Target, a carrier domain-containing protein from Kutzneria: MSSISEQTYQELASVILQCGGITVSIHRLSHRGTTFADIGVDSLGMLAVVRELEHRRRVDLGATAAQDCRTPHQLMSRLCEACDGEV

Starting antibody Fv: VH: QVQLVQSGAEVKKPGASVKVSCKASGYPFTLYIINWVRQATGQGLEWMGGMDPADGEAGYAQKFQGRVTMTTNTAISTAYMELSSLRSEDTAVYYCVRADYYWVNGNDTYALEPWGQGTLVTVSS VL: QSVLTQPPSASGTPGQRVTISCSGSSSKLARYPFSWYQQLPGTAPKLLIYSNDERLSGVPDRFSGSKSGTSASLAIGGLQSEDEADYYCAATDNSLLATYVFGGGTRLTVL

Predicted starting complex, target first:
């Protein structure tokens, strides 16, 4: 069975593909050295990714989330905190 | 469920090349790294390399650097391993295997599951 | 670069507990997770233990793993005839594509 963390990385990969047309593995996303710039997600792409995650999860990640989260780990941490309620 | 099915056995002469295929099903192919591991008869497991289908990046064990190429065709969820300049010592069963994701106590980790059924490559003169 | 050394063989009688060691040669292995694989004769390996001590779903709880420093251990309690197999440890680093090194394998005989 997939863990919550695995499911969330799978969702992030899906959102990145939907919003930016970029295919990325969860292996790449979970690696602590990976930045969104390395993947090819630019500033506009980050705005779209954050907006889509907020829509899917029905959360507010904050007005500066797209700028603050330079790595998938940072975004996942912020998403986890915003969705906190036994995940 | 998640399954890796490999191409059939091959017989090759020294100096030739072999290309083994590995068709994945039951999971999103581009999300996980495919690894290749070989095993000579009566011997241990030897990691050859891994390849990320999402971006085409591959990393090879130093022993195989320059002789191995790992590629994918994502449209058909298939990975390939090509080994060139074959020698008799390359006679082995070649496995493809997925690096599956696990989360344990706040740490991301990977381990090899599931394995393909293996492809025997025999190199004989 | 790193070498994982396993005893080439191990044996036990049904019902006994057997331990298979896996000794690492590099200090870097202290930071890297170990996994254990079972290979029955004529079959592909299968994952038993990941992240040092976590059993894959469906693996009996008589299999357990542990790690101390750069070394790992697989214990099999309540030994059964179907446990006769080759056992491999492996370690993986934290590089982008993750590399793997396997131990030489241990052939377990159930007497």
């Amino acid at each position: 069975m997939s863990s919550i963390s695995e499911q969330t990385y799978q969702e992030l990969a899906s959102v990145i593909l939907q919003c930016g047309g970029i295919t990325v593995s969860i292996h790449r996303l979970s690696h602590r050295g990976t930045t969104f710039a390395d993947i090819g997600v630019d500033s506009l792409g980050m705005l779209a990714v954050v907006r889509e995650l907020e829509h899917r999860r029905r959360v507010d990640l904050g007005a500066t989330a797209a700028q603050d989260c330079r790595t998938p780990h940072q975004l996942m941490s912020r998403l986890c905190e915003a969705c906190d309620g036994e995940v | 469920q998640v399954q890796l099915v490999q191409s059939g056995a091959e017989v090759k002469k020294p100096g030739a090349s072999v290309k083994v295929s590995c068709k994945a099903s039951g999971y999103p192919f581009t999300l996980y790294i495919i690894n290749w591991v070989r095993q000579a008869t009566g011997q241990g497991l030897e990691w050859m390399g891994g390849m990320d289908p999402a971006d085409g990046e591959a990393g090879y064990a130093q022993k195989f650097q320059g002789r191995v190429t790992m590629t994918t065709n994502t449209a058909i969820s298939t990975a390939y391993m090509e080994l060139s300049s074959l020698r008799s010592e390359d006679t082995a069963v070649y496995y493809c295997v997925r690096a599956d994701y696990y989360w344990v106590n706040g740490n991301d980790t990977y381990a090899l599951e599931p394995w393909g059924q293996g492809t025997l490559v025999t190199v004989s003169s | 670069q790193s070498v994982l050394t396993q005893p080439p063989s191990a044996s036990g009688t049904p019902g006994q507990r057997v331990t298979i060691s896996c000794s690492g040669s590099s200090s870097k292995l202290a930071r890297y997770p170990f996994s254990w694989y079972q290979q029955l004769p004529g079959t592909a390996p299968k994952l038993l233990i990941y992240s040092n001590d976590e059993r894959l779903s469906g693996v009996p709880d008589r299999f357990s793993g542990s790690k101390s420093g750069t070394s790992a251990s697989l214990a099999i309690g309540g030994l059964q005839s179907e446990d006769e197999a080759d056992y491999y440890c492996a370690a993986t680093d934290n590089s982008l594509l993750a590399t793997y090194v396997f131990g030489g394998g241990t052939r377990l005989t159930v007497l």

The antibody meets a target helix bearing Ser5, Glu6, Tyr9 and Gln10, and the stretch from Thr23 to His31. Antibody residues are marked VH or VL and numbered sequentially along each chain; unmarked residues are the target's. All structures and outcomes here are computed predictions, untested by experiment.

## Trial 1

Problem: VH Tyr32 hydrogen-bonds to Glu6 and Gln10, VH Tyr101 to Ser5, and the VL Leu96 backbone to His27; VL Ser95 grazes His31. Is combining VH Tyr32Pro, VH Tyr101Ile, VL Ser95Val and VL Leu96Ala favourable?

Solution: No, it is predicted to be highly unfavourable, and the start remains the running best. No reliable pose emerges, perhaps because both tyrosines' rings and hydroxyls are gone.

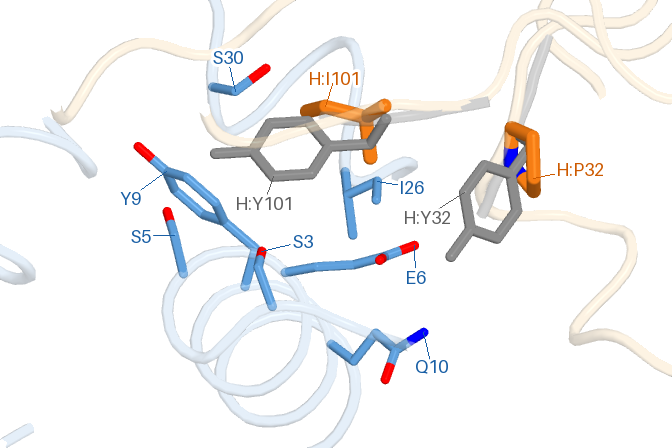
VH Tyr101Ile and Tyr32Pro on the earlier pose near Glu6 and Gln10, with old side chains gray, new ones orange and target residues blue. Dashes in these pictures mark polar contacts in a single prediction; some don't hold up in repeat predictions, and the text doesn't count them.

## Trial 2

Problem: VH Trp103 rests against Ser5 and VL Ala98 grazes His27; VH Pro28 and VL Tyr100 lack lasting contacts. Would VH Pro28Thr, VH Trp103Glu, VL Ala98Pro and VL Tyr100Phe together gain or lose affinity?

Solution: A large loss is predicted, and the antibody's placement becomes uncertain. The new glutamate might repel Glu6, but no mutation is isolated.

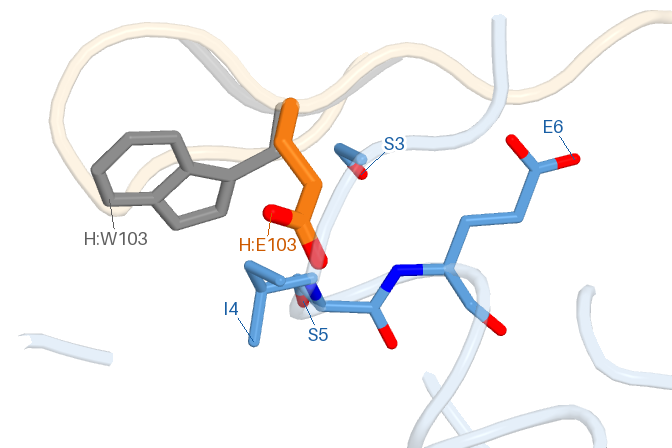
VH Trp103Glu on the earlier pose, near Ser5 and Glu6.

## Trial 3

Problem: VH Trp103Tyr alone shrinks the ring against Ser5. Would one anticipate weaker binding?

Solution: No, better binding is predicted, and this becomes the running best. Tyrosine keeps the Ser5 contact, while VH Asp108 gains a salt bridge to Arg32. The smaller ring may let their shared loop, CDR-H3, settle better.

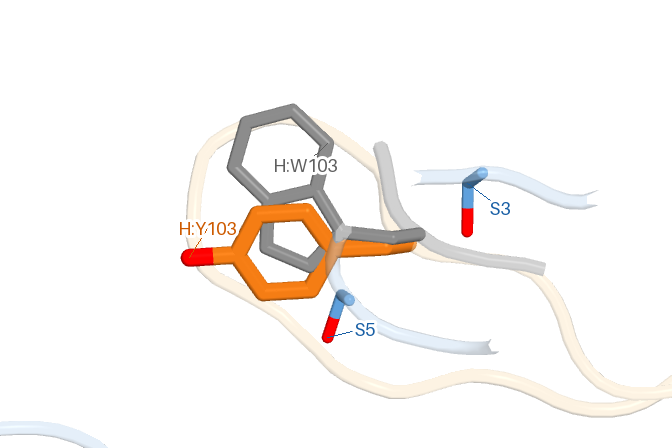
VH Trp103Tyr beside Ser3 and Ser5.

## Trial 4

Problem: VH Asp100 lies near Glu6, and VL Ala98 now has no regular partner. How would affinity compare after VH Asp100Gly and VL Ala98Pro?

Solution: Predicted affinity is higher, and both carry forward. Glycine makes no stable contact but removes a negative charge facing another, while proline lies against His27. Either the relieved repulsion or the added packing could be responsible.

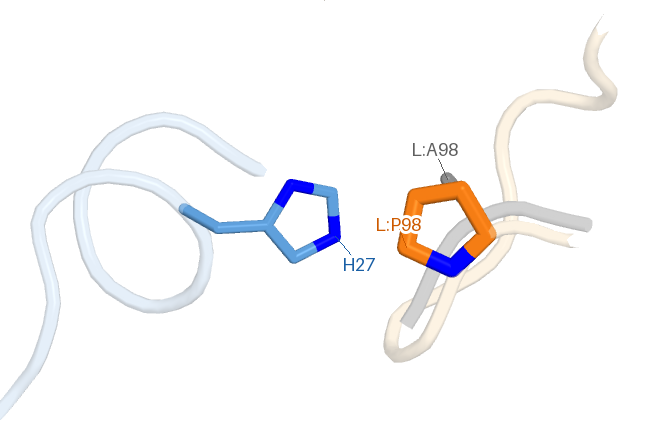
VL Ala98Pro beside His27.

## Trial 5

Problem: In CDR-L3, VL Leu96 contacts Arg28 and His31, and its backbone hydrogen-bonds to His27. Any binding penalty from VL Leu96Tyr?

Solution: Yes, a penalty is predicted. Tyrosine still meets Arg28 and His31, but the backbone bond disappears, as does a salt bridge from VH Asp55 to Arg28. The bulkier ring may disturb that arginine.

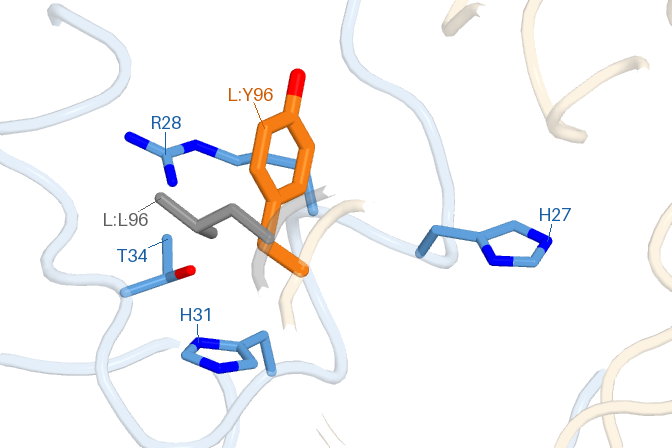
VL Leu96Tyr with His27, Arg28 and His31.

## Trial 6

Problem: VH Pro28Thr, Ala99Ile, Asn107Glu and Glu113Asp all replace residues without lasting target contacts. Is the set bad news for binding?

Solution: No, predicted binding rises, and all four join the running best. VH Ile99 reaches His27, VH Glu107 brushes Arg32, and the other two stay clear. Extra packing or charge attraction may help, though their contributions are not separated.

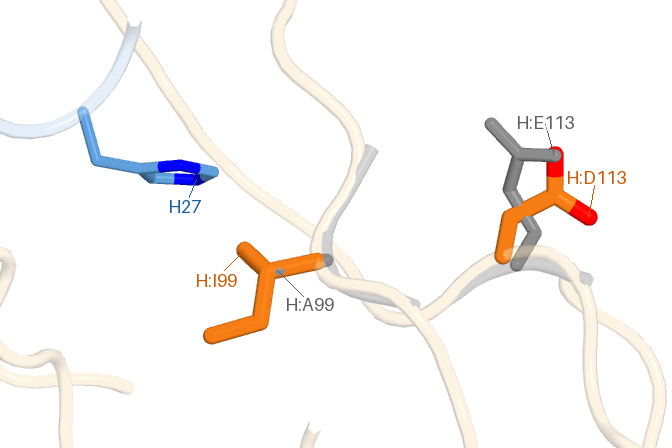
VH Ala99Ile and Glu113Asp, with target His27.

## Trial 7

Problem: VH Asp108 now contacts Ser30 and hydrogen-bonds to His73, while VL Asn94 skims His31. Is VH Asp108Ser with VL Asn94Gln favourable?

Solution: No, the prediction is unfavourable. Glutamine still skims His31, but serine only brushes Tyr9 and Ser30. Despite new contacts elsewhere, VH Leu31 loses its packing with Ile26 and VH Tyr101 leaves Ser5. The aspartate's bond to His73 may steady the wider interface.

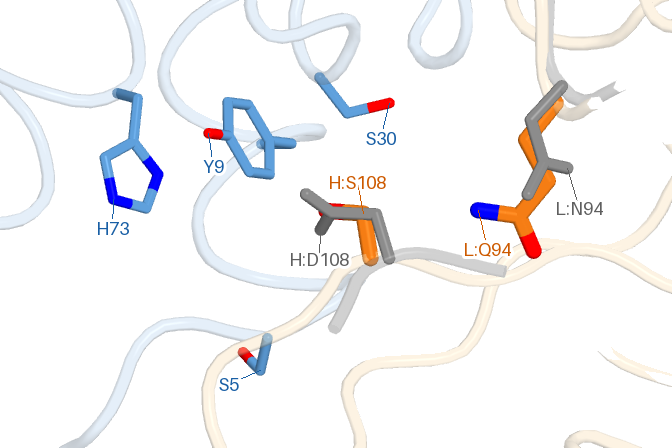
VH Asp108Ser and VL Asn94Gln, with Ser30 and His73.

## Trial 8

Problem: VH Asp108Gly alone removes the side chain that meets Ser30 and His73. Is affinity likely to rise or fall?

Solution: It is predicted to fall sharply. Glycine holds no contact, and the same Ile26 and Ser5 interactions vanish, although VH Tyr103 gains Ser3 and Ile4. Both replacements thus suggest that aspartate anchors the loop; glycine's flexibility may add to the cost.

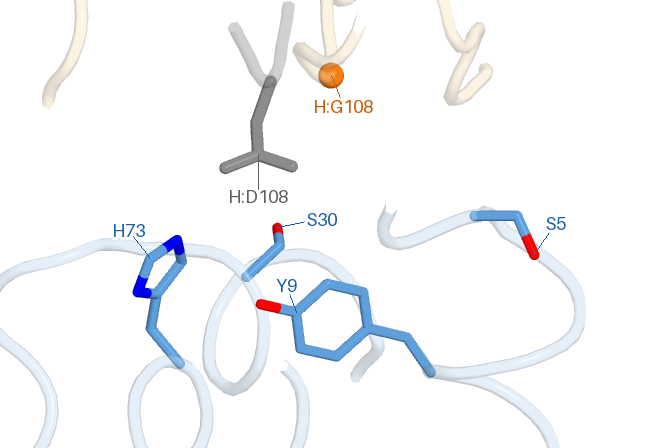
VH Asp108Gly near Tyr9, Ser30 and His73.

## Trial 9

Problem: VH Ile99 leans against His27. Would one anticipate weaker binding from VH Ile99Val?

Solution: No, comparable binding is predicted, and the running best keeps isoleucine. The shorter valine loses steady contact with His27, suggesting that this contact contributes little.

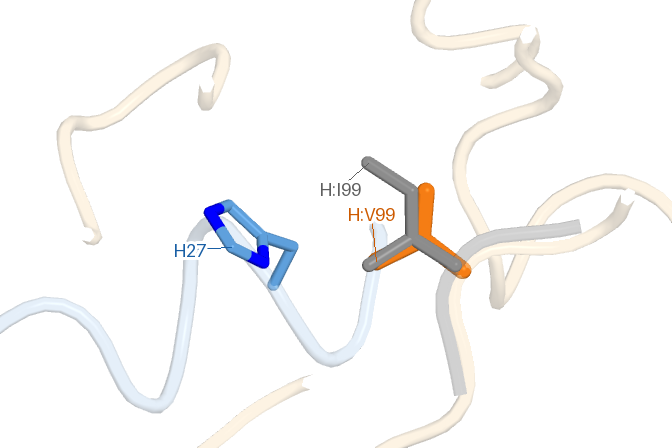
VH Ile99Val beside His27.

## Trial 10

Problem: VH Asp52 hydrogen-bonds to Ser25 and VH Tyr110 to Ser30; VH Tyr103 meets Ser5, and VL Asn94 skims His31. How would affinity compare after VH Asp52Leu, VH Tyr103Lys, VH Tyr110Asn and VL Asn94Tyr?

Solution: Predicted affinity is far lower, with no dependable binding arrangement. Removing hydrogen-bonding groups and interface rings together is a plausible cause.

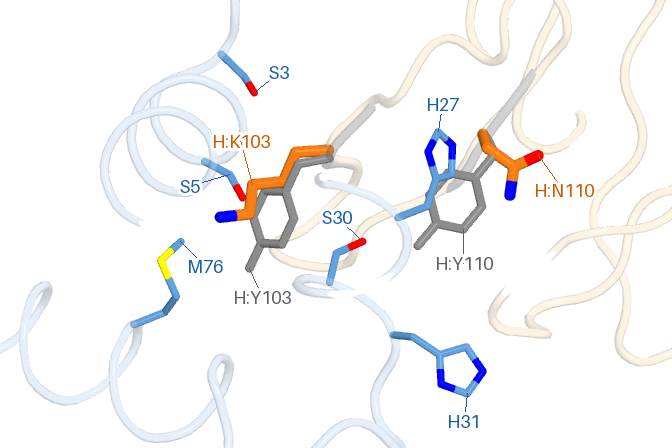
VH Tyr110Asn and Tyr103Lys on the earlier pose, near Ser5, His27 and Ser30.

## Trial 11

Problem: VH Asp55 pairs with Arg28, VH Ile99 and VH Tyr110 contact His27, and VL Leu96 meets Arg28 and His31. Any penalty from combining VH Asp55Leu, VH Ile99Ala, VH Tyr110Asn and VL Leu96Met?

Solution: Yes, a large predicted penalty. Methionine keeps the old contacts, and both asparagine and the alanine backbone hydrogen-bond to His27. However, VH Leu55 touches Arg28 without balancing its charge, and the bonds to Ser30 and His73 disappear. These polar losses probably outweigh the gains.

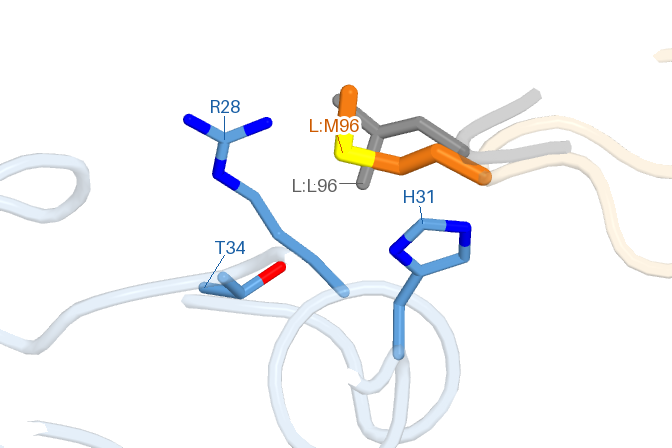
VL Leu96Met with Arg28, His31 and Thr34.

## Trial 12

Problem: VH Ile99 contacts His27 and VH Tyr103 contacts Ser5; VH Gly106 grazes Arg32, as VL Ser95 does His31. Are VH Ile99Gln, VH Tyr103His, VH Gly106Lys and VL Ser95Tyr together bad news?

Solution: Yes, predicted binding suffers greatly. Glutamine and the new tyrosine's backbone bond to His27, histidine spans Ser3 to Glu6, and lysine finds no partner. Meanwhile VH Tyr101 loses Ser5 and VH Asp108 loses Ser30, so the new contacts may displace more valuable ones.

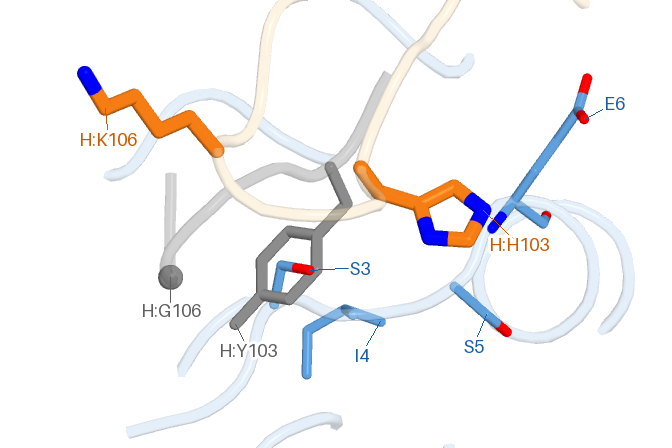
VH Tyr103His and Gly106Lys, with target Ser3 through Glu6.

## Trial 13

Problem: VH Tyr101 hydrogen-bonds to Ser5 and nestles among Glu6, Tyr9, Ile26 and Ser30. Is VH Tyr101Arg favourable?

Solution: No, it is predicted to be strongly unfavourable. Arginine bonds to the Ile4 backbone and keeps only Tyr9 of the old partners. Bonds from VH Tyr32 to Gln10 and VH Asp108 to His73 also break. A flexible, charged chain apparently cannot replace a ring bridging both parts of the site.

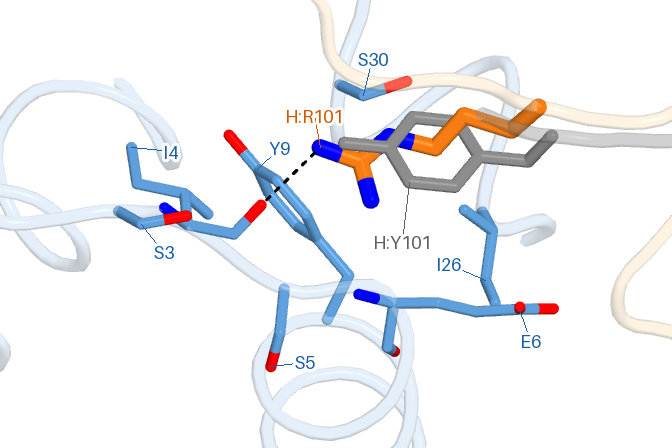
VH Tyr101Arg among Ile4, Ser5, Tyr9 and Ile26.

## Trial 14

Problem: VH Leu31 contacts Gln10 and Ile26, sharing a backbone hydrogen bond with the latter; VL Leu96 meets Arg28 and His31. Would VH Leu31Lys with VL Leu96Trp gain or lose affinity?

Solution: A large loss is expected, and no trustworthy pose results. Charge beside hydrophobic Ile26, bulk beside Arg28, or both could explain it.

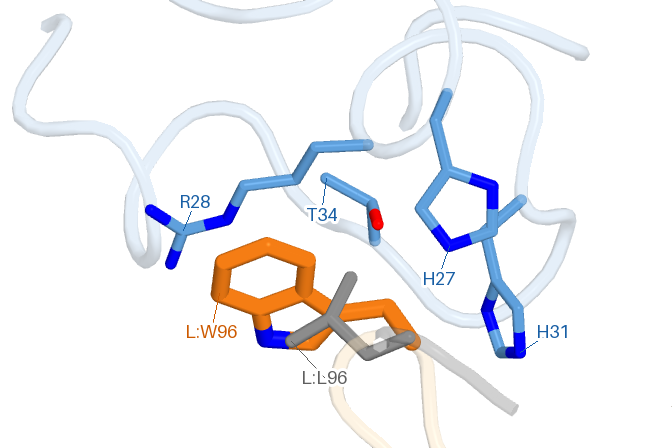
VL Leu96Trp near His27, Arg28 and His31.

## Trial 15

Problem: VH Tyr32 bonds to Glu6 and Gln10, VH Tyr101 to Ser5, and VH Tyr110 to Ser30; VH Ile99 touches His27. Would one anticipate weaker binding from VH Tyr32Gln, Ile99His, Tyr101His and Tyr110Leu together?

Solution: Yes, far weaker binding is predicted, and the complex cannot be modelled reliably. The replacements probably cannot match the tyrosines' combination of reach, packing and hydrogen bonding.

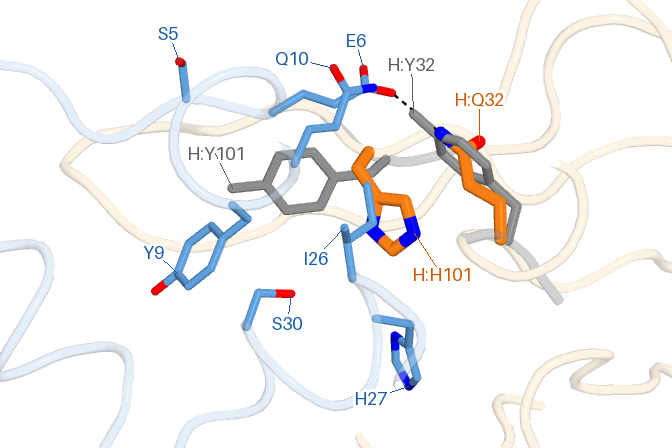
VH Tyr101His and Tyr32Gln on the earlier pose, near Ser5, Glu6 and Gln10.

## What the target wants

The overall best design, from trial 6: VH: QVQLVQSGAEVKKPGASVKVSCKASGYTFTLYIINWVRQATGQGLEWMGGMDPADGEAGYAQKFQGRVTMTTNTAISTAYMELSSLRSEDTAVYYCVRIGYYYVNGEDTYALDPWGQGTLVTVSS VL: QSVLTQPPSASGTPGQRVTISCSGSSSKLARYPFSWYQQLPGTAPKLLIYSNDERLSGVPDRFSGSKSGTSASLAIGGLQSEDEADYYCAATDNSLLPTYVFGGGTRLTVL

It carries VH Pro28Thr, Ala99Ile, Asp100Gly, Trp103Tyr, Asn107Glu and Glu113Asp, plus VL Ala98Pro. Its interface is confidently modelled, and it is predicted to bind far better than the start.

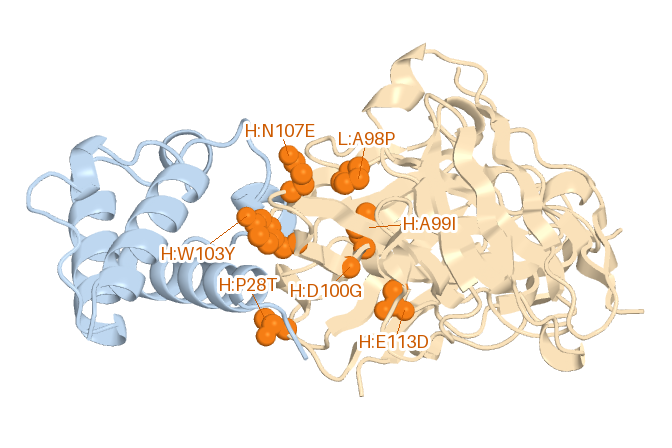
The final complex, with the target pale blue, the antibody pale orange and mutated side chains as orange spheres.

The predictions most clearly favour VH Tyr101 bridging the site and VH Asp108 reaching His73. Single mutations also favour tyrosine over tryptophan at VH 103 and leucine over tyrosine at VL 96, while VH 99 accepts isoleucine or valine.

Evidence from combined mutations is less direct. It supports hydrophobic VH Leu31 against Ile26, hydrogen bonds from VH Tyr32, VH Asp52 and VH Tyr110, and acidic VH Asp55 opposite Arg28. It also favours VH Gly100, which removes an acid near Glu6, together with VL Pro98 against His27. The predictions discourage shortening VH Asp108, placing large rings at VL 96, and trading interface tyrosines for charged or smaller side chains, even when new contacts appear.